# A minibinder on the helix and strand surface of an A/B barrel protein

The surface that this binder covers lies where helix meets strand in a stress-response A/B barrel domain-containing protein from Gammaproteobacteria. It combines hydrophobic side chains with lysines, asparagines and an arginine.

Target sequence: MKKYLQSLMFLVLIFTVTISHAQEDSRVSHVVVVWLKEPGNTQMREQFINASRALETLPGVLSRHVSAVIPSDRPKVDDTFDVAVTVTFKNAEALKNYMRNQKHKDMLNKQLKPLVNRIVVYNFGNI

Starting binder, 63 residues: MKTEKEVREMANSLEFDLALGGLKPKEELRKKYEKLVRAAEKSGAEYIIDELDLERLYKKAMK

Structure prediction before any mutation:
């Protein structure tokens, strides 16, 4: 009796791990490229980066990175922006919920928009 | 009368509000769009609205 119960618990644990690893890759990337009101201003870049980090903990965010541009001599590398944000979500629904999240909207409106001249947004992944 | 630079700043601000969807109430977006159009017409800067494709973005947001 004890022998079979321990074997059953082990089989259940293996089954649950296998189910987790069988999930299809449905990840979605959300990229925002930002031109600030004072191009190249290091303090304004830091202000944006620091305020933007509050969004990292929002529901559905798998990873979030915000950093300044890396200058480049290569012609096809656009280095005219100030900062960029990369966000990865587990699926398109998580991205949608992130965009509709009230804390996200408040941060954009109150803290980030006042620093921004323009943005460009790219969403890509499996839908 | 607004300068071309000021019209561009108004346009960029509205583009930000429209770009991510749902950042502002529709009534606020309508007022901003109408104010921008009037300022651009008075300053001869309507091309900025075309450059940013703001009419399309606005119509999409107001739908």
């Amino acid at each position: 009796m004890k022998k079979y119960l321990q074997s059953l618990m082990f089989l259940v644990l293996i089954f649950t791990v296998t189910i987790s690893h069988a999930q299809e890759d449905s990840r979605v990337s959300h990229v925002v490229v930002v031109w600030l009101k004072e191009p190249g201003n290091t303090q304004m870049r830091e202000q944006f980066i620091n305020a933007s980090r509050a969004l990292e903990t929002l529901p559905g965010v798998l990873s979030r990175h915000v950093s300044a541009v890396i200058p480049s001599d290569r012609p096809k590398v656009d280095d005219t922006f100030d900062v960029a944000v990369t966000v990865t979500f587990k699926n398109a629904e998580a991205l949608k919920n992130y965009m509709r999240n009230q804390k996200h909207k408040d941060m954009l409106n109150k803290q980030l928009k006042p620093l921004v001249n323009r943005i460009v947004v790219y969403n890509f992944g499996n839908i | 009368m607004k300068t071309e630079k000021e019209v561009r700043e108004m346009a960029n601000s509205l583009e930000f509000d429209l770009a991510l969807g749902g950042l502002k109430p529709k009534e606020e977006l309508r007022k901003k769009y109408e104010k921008l159009v009037r300022a651009a017409e008075k300053s001869g800067a309507e091309y900025i609205i075309d450059e940013l494709d703001l009419e399309r973005l606005y119509k999409k947001a107001m739908k």

The binder meets this surface with its first helix and the following loop. Each mutant is compared with its parent, the best design so far, and all swaps are in the binder. The structures and effects described here are model predictions, and none has been tested by experiment.

## p.Asp17Ser, p.Ala19Gly, p.Lys24Arg and p.Leu52Phe

This mutant scores far below the parent. The swaps remove Asp17's charge, which pairs with target Lys113, and Ala19's methyl group, which touches target Ile119. They also alter Lys24, hydrogen-bonded to target Asn109, and the peripheral Leu52. No reliable binding pose emerges, and no single swap can be blamed.

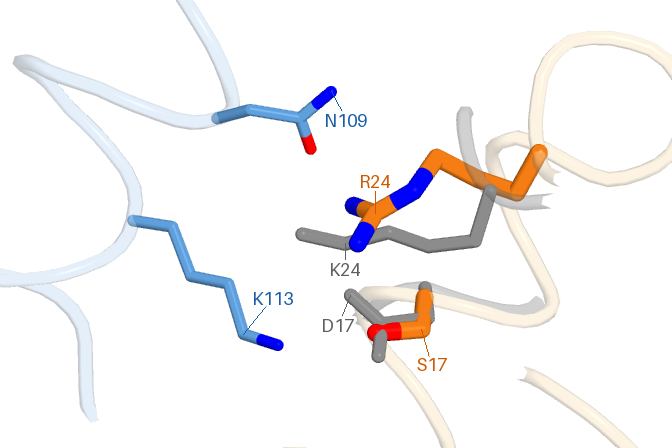
The p.Lys24Arg and p.Asp17Ser swaps are overlaid on the parent's pose near Asn109 and Lys113, with old side chains gray, new ones orange and target residues blue. The close-ups each come from a single predicted structure, whose polar contacts are dashed; only those that persist from model to model count as bonds in the text.

## p.Leu20Pro

Proline here makes a much poorer predicted binder. The parent's Leu20 reaches from the loop to target Met99, Leu108, Ile119 and Val121. The mutant has no dependable pose, plausibly because proline cannot span this hydrophobic patch and also constrains the backbone.

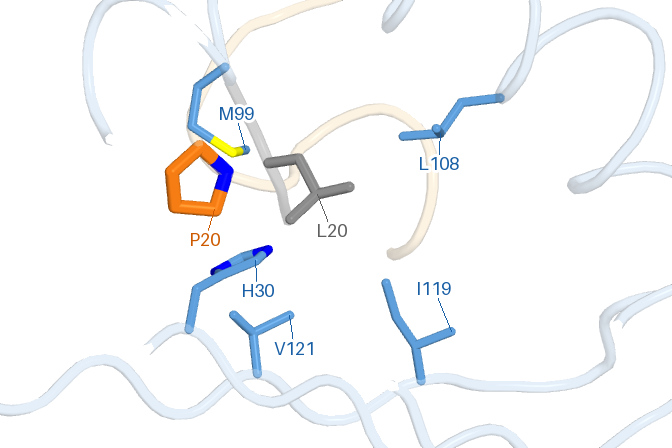
The p.Leu20Pro swap is overlaid on the parent's pose beside target Met99, Leu108, Ile119 and Val121.

## p.Glu15Arg, p.Phe16Tyr, p.Leu20Gln and p.Leu23Gln

Together these swaps score far below the parent. Arginine reverses the charge of Glu15, the salt-bridge partner of target Arg118, while three hydrophobic side chains in the interface acquire polar groups. Either repulsion or poorer packing could explain why the binder cannot be placed with confidence.

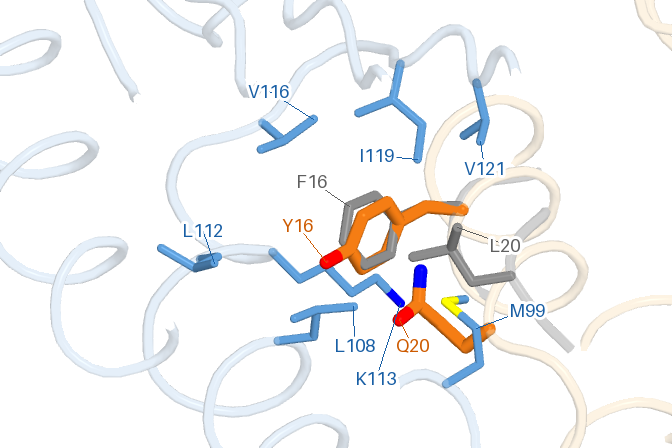
Overlaid on the parent's pose, p.Leu20Gln and p.Phe16Tyr appear with target Met99, Leu108, Val116 and Ile119.

## p.Asn12Leu, p.Glu15Trp, p.Phe16Gln and p.Asp17Trp

The result is a far poorer predicted binder. The first helix gives up the acids that pair with target Arg118 and Lys113, the amide bonded to target Asn117, and the ring lying against target Lys113, Val116 and Ile119. What replaces these contacts is uncertain.

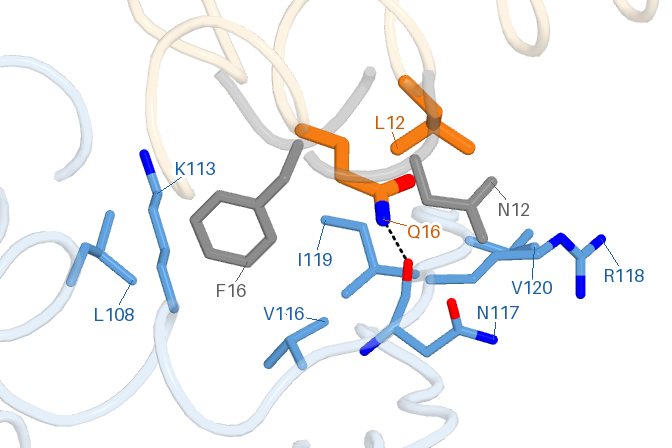
The p.Phe16Gln and p.Asn12Leu swaps are shown with target Val116, Asn117, Arg118 and Ile119.

## p.Glu15Ala, p.Phe16Tyr, p.Asp17Glu and p.Leu20Lys

This combination also scores well below the parent. Position 17 stays acidic, but position 15 loses its charge, the ring at 16 gains a hydroxyl, and lysine replaces a leucine on the hydrophobic patch. Without a trustworthy pose, their contributions are hard to separate.

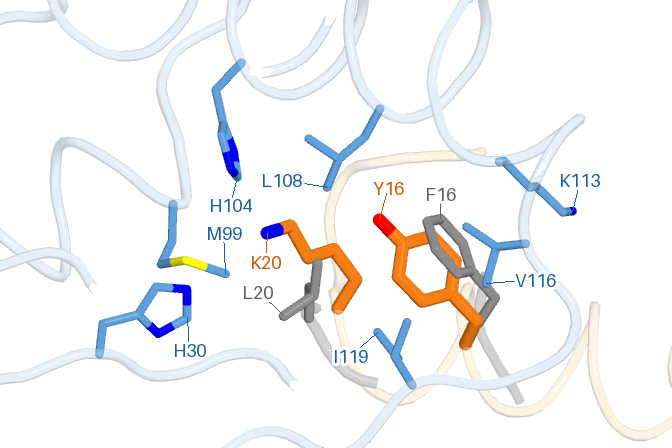
The p.Leu20Lys and p.Phe16Tyr swaps are overlaid on the parent's pose near target Met99, Leu108 and Ile119.

## p.Leu20Lys

On its own, lysine gives a far poorer predicted binder. The model finds no convincing pose to replace Leu20's fit against target Met99, Leu108, Ile119 and Val121. Burying a charge is costly, so this result and the proline suggest that the site needs nonpolar bulk.

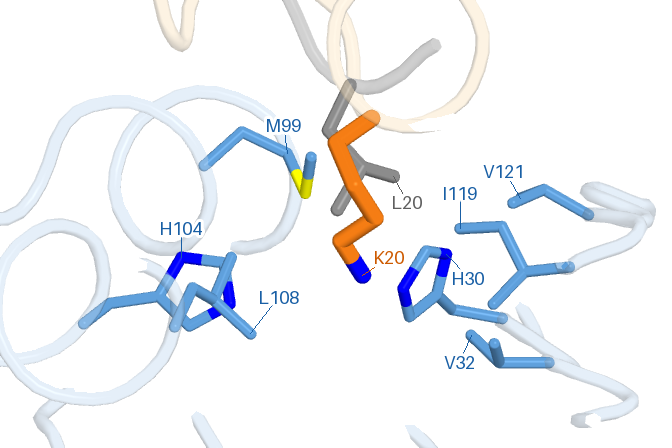
The p.Leu20Lys swap is shown among target Met99, His104, Leu108, Ile119 and Val121.

## p.Asn12Leu, p.Ser13His, p.Phe16Trp and p.Lys32Ser

The mutant scores far below the parent. Serine at 32, in the second helix, removes a like charge near target Lys113. However, the groups that bond to target Asn117 and Lys113 from positions 12 and 13 are replaced, and the ring at 16 grows. Crowding is possible, though the pose is too uncertain to show it.

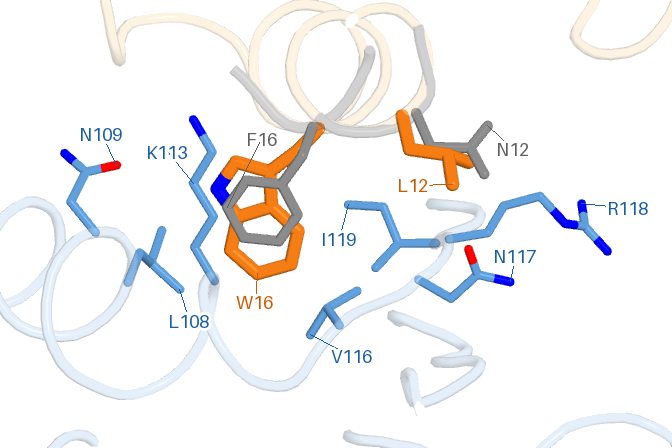
The p.Phe16Trp and p.Asn12Leu swaps appear beside target Lys113, Val116, Asn117 and Ile119.

## p.Asp17Glu, p.Ala19Pro, p.Gly22Glu and p.Lys32Met

These swaps yield a much poorer predicted binder. No credible pose remains. Proline may disturb the end of the first helix, and replacing Gly22 may reshape the loop where it makes a backbone hydrogen bond to target Lys105. Any benefit from neutralizing binder Lys32 is hidden.

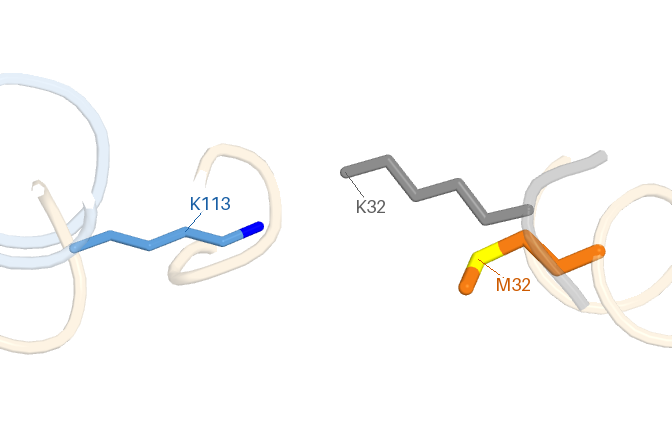
The p.Lys32Met swap is overlaid on the parent's pose near target Lys113.

## p.Asn12Asp

Aspartate scores far below the parent's asparagine. Asn12 hydrogen-bonds to target Asn117 and rests against target Arg118, whereas the mutant has no reliable pose. An acid might seem well suited to a neighboring arginine, and the contacts do not explain so large a drop.

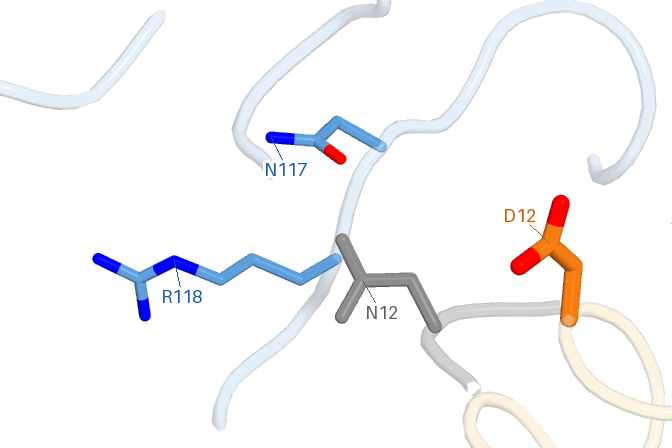
The p.Asn12Asp swap is shown with target Asn117 and Arg118.

## p.Asp17Asn

The mutant is a far poorer predicted binder. Asparagine keeps roughly the shape of Asp17 but lacks the charge for its salt bridge with target Lys113. The pose becomes uncertain, suggesting that this pairing helps hold the helix in place.

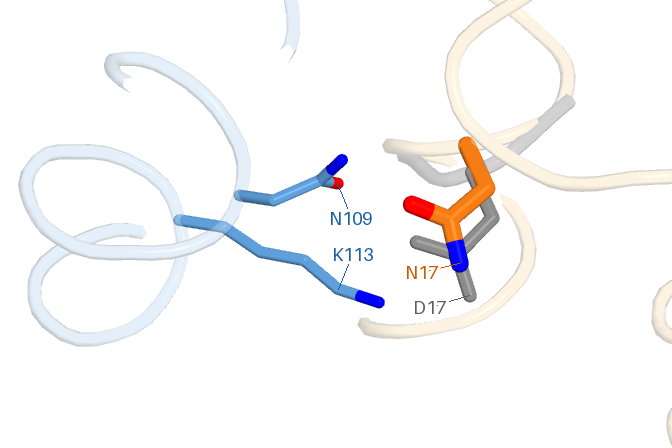
The p.Asp17Asn swap is shown with target Asn109 and Lys113.

## p.Glu15Gln, p.Asp17Leu, p.Leu23Pro and p.Lys32Leu

This set scores well below the parent. Neither acid remains to pair with target Arg118 and Lys113. Proline also displaces Leu23, which lies against target Lys105 and Leu108 and makes a backbone hydrogen bond to target Asn109. Any of these changes could underlie the lack of a dependable pose.

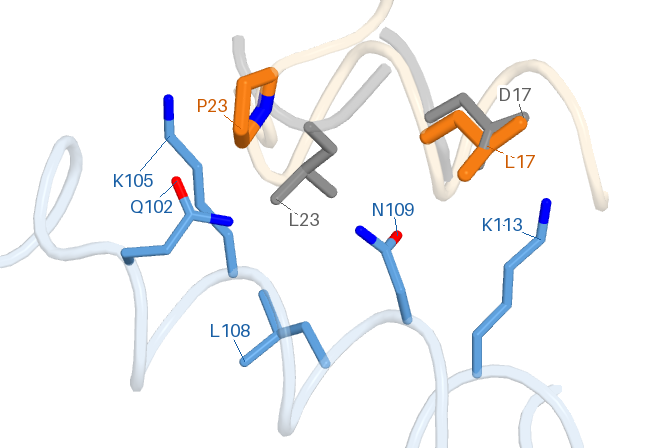
Overlaid on the parent's pose, p.Leu23Pro and p.Asp17Leu appear with target Lys105, Leu108, Asn109 and Lys113.

## p.Ser13Tyr

Tyrosine makes a much poorer predicted binder. The small Ser13 hydrogen-bonds to target Lys113, and a bulky ring probably cannot put its hydroxyl in the same place. The mutant's own contacts cannot be assigned reliably.

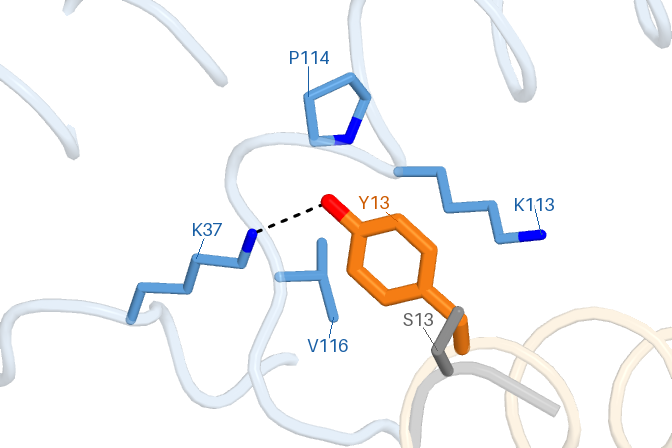
The p.Ser13Tyr swap is shown near target Lys37, Lys113, Pro114 and Val116.

## p.Ala45Leu

This mutant scores above the parent and takes its place. Position 45 is in the third helix, where neither side chain makes a lasting contact with the target. Leucine may improve the binder's internal packing, but the interface contacts offer no explanation.

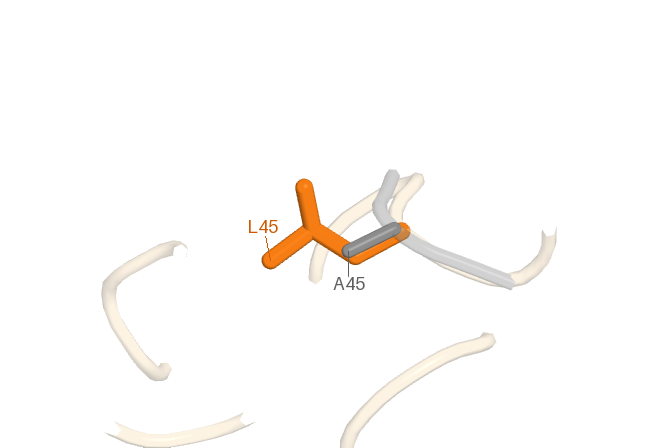
The p.Ala45Leu swap is shown, with no target residue close enough to draw.

## p.Ala19Leu

Leucine gives a better predicted binder and is carried forward alongside Leu45. Like alanine, it touches target Ile119, and its larger side chain may cover that residue more fully. Nearby contacts shift: binder Ser13 adds a backbone hydrogen bond to target Lys113, and binder Leu23 settles against target Asn109. Meanwhile, binder Phe16 loses contact with target Leu108, and binder Leu20 with target Val121.

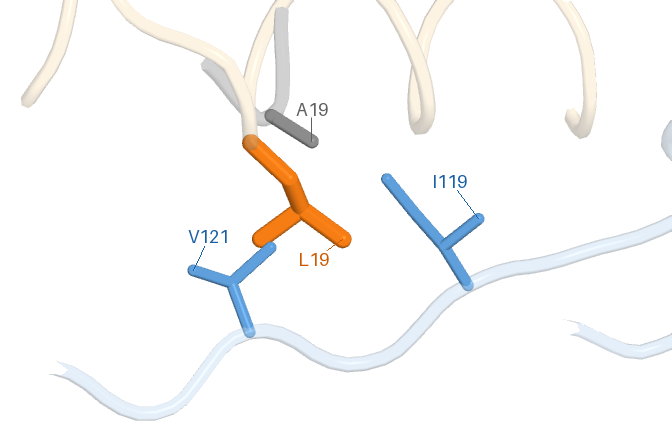
The p.Ala19Leu swap is shown beside target Ile119 and Val121.

## p.Leu20Phe, p.Gly21Pro, p.Val37Arg and p.Asp50Arg

The mutant scores above the parent, and all four swaps are kept. Phe20 meets target Met99, Leu108 and Ile119, as leucine did, consistent with a preference for nonpolar bulk. Pro21 only grazes target Met99, like the glycine before it, but may stiffen the loop. Positions 37 and 50 make no persistent target contact before or after. The gain cannot be assigned to any one swap.

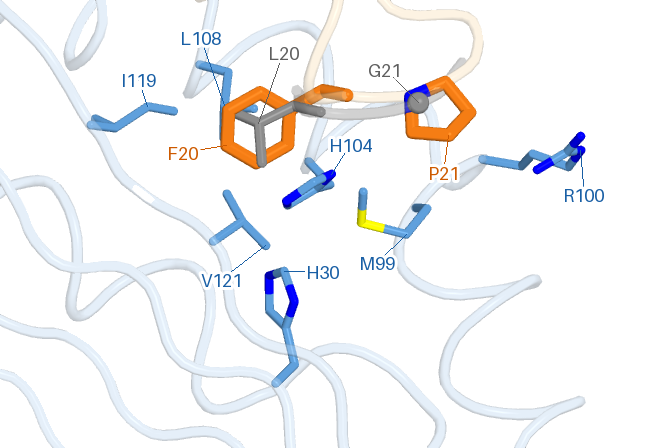
The p.Leu20Phe and p.Gly21Pro swaps appear with target Met99, Leu108, Ile119 and Val121.

## p.Asn12Arg

Arginine scores about level with the parent and is not kept. It still rests against target Arg118, now placing like charges together. The hydrogen bonds to target Asn117 disappear, as does binder Glu15's salt bridge with target Arg118. These contacts therefore seem dispensable in this parent, and why arginine is tolerated remains unclear.

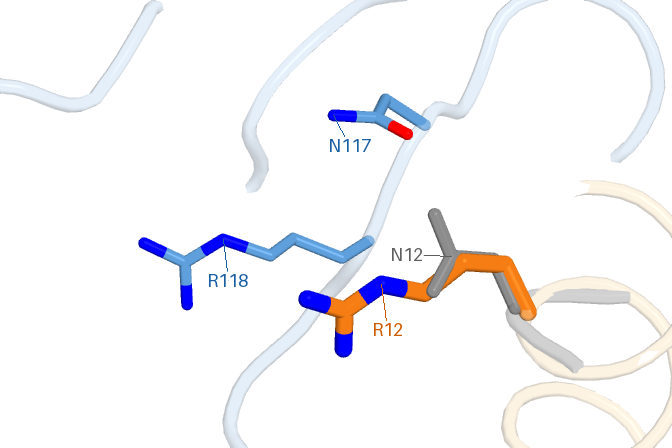
The p.Asn12Arg swap is shown with target Asn117 and Arg118.

## p.Leu19Ala, p.Pro21Gly, p.Arg37Lys and p.Lys42Glu

This mutant is a poorer predicted binder, so the parent stays. Ala19 still touches target Ile119, Gly21 still brushes target Met99, and positions 37 and 42 have no stable target contact. Binder Phe20 even gains contact with target Val32 and Val121. Less bulk at 19 or a looser loop could be responsible, but neither is isolated here.

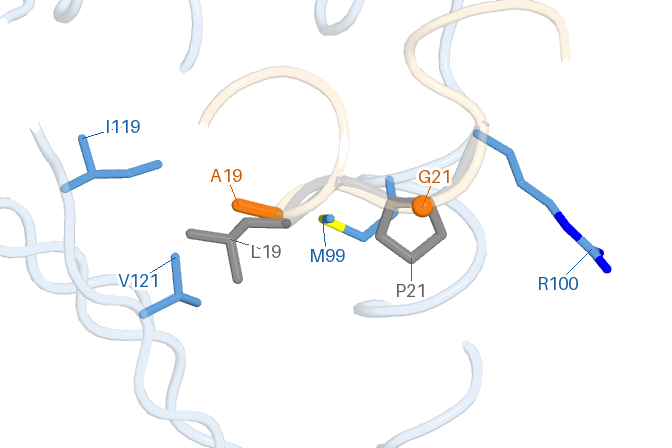
The p.Leu19Ala and p.Pro21Gly swaps appear near target Met99, Arg100, Ile119 and Val121.

## The resulting design and what the target wants

The best design carries p.Ala19Leu, p.Leu20Phe, p.Gly21Pro, p.Val37Arg, p.Ala45Leu and p.Asp50Arg. It scores far above the starting binder, and its interface is predicted with confidence.

Final binder: MKTEKEVREMANSLEFDLLFPGLKPKEELRKKYEKLRRAAEKSGLEYIIRELDLERLYKKAMK

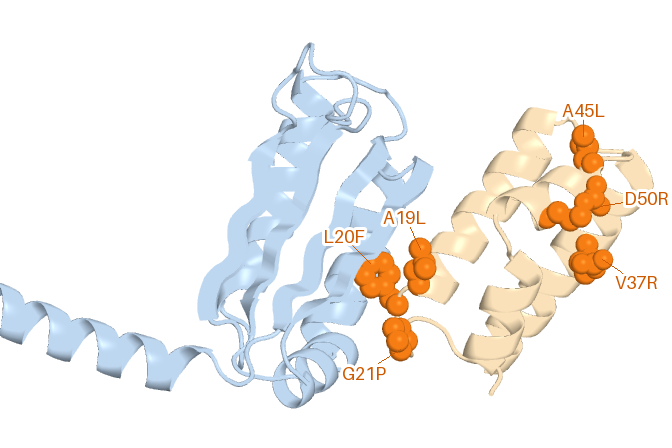
The whole final complex is shown with the target pale blue, the binder pale orange and side chains that differ from the start as orange spheres.

The predictions favor a hydrophobic core over target Met99, Leu108, Val116 and Ile119, supplied by binder Phe16, Leu19, a leucine or phenylalanine at 20, and Leu23. Of these, only positions 19 and 20 are tested singly. Away from the interface, leucine is preferred to alanine at binder position 45.

At the polar rim, they favor binder Asp17 and the small Ser13 facing target Lys113. The best design also keeps loop hydrogen bonds from Gly22 and Lys24 to target Lys105 and Asn109. Its Asn12 and Glu15 meet target Asn117 and Arg118, although those polar contacts appear less essential.

The swaps to avoid, on the evidence of single mutants of the starting binder, are proline or lysine at 20, asparagine at 17, tyrosine at 13 and aspartate at 12.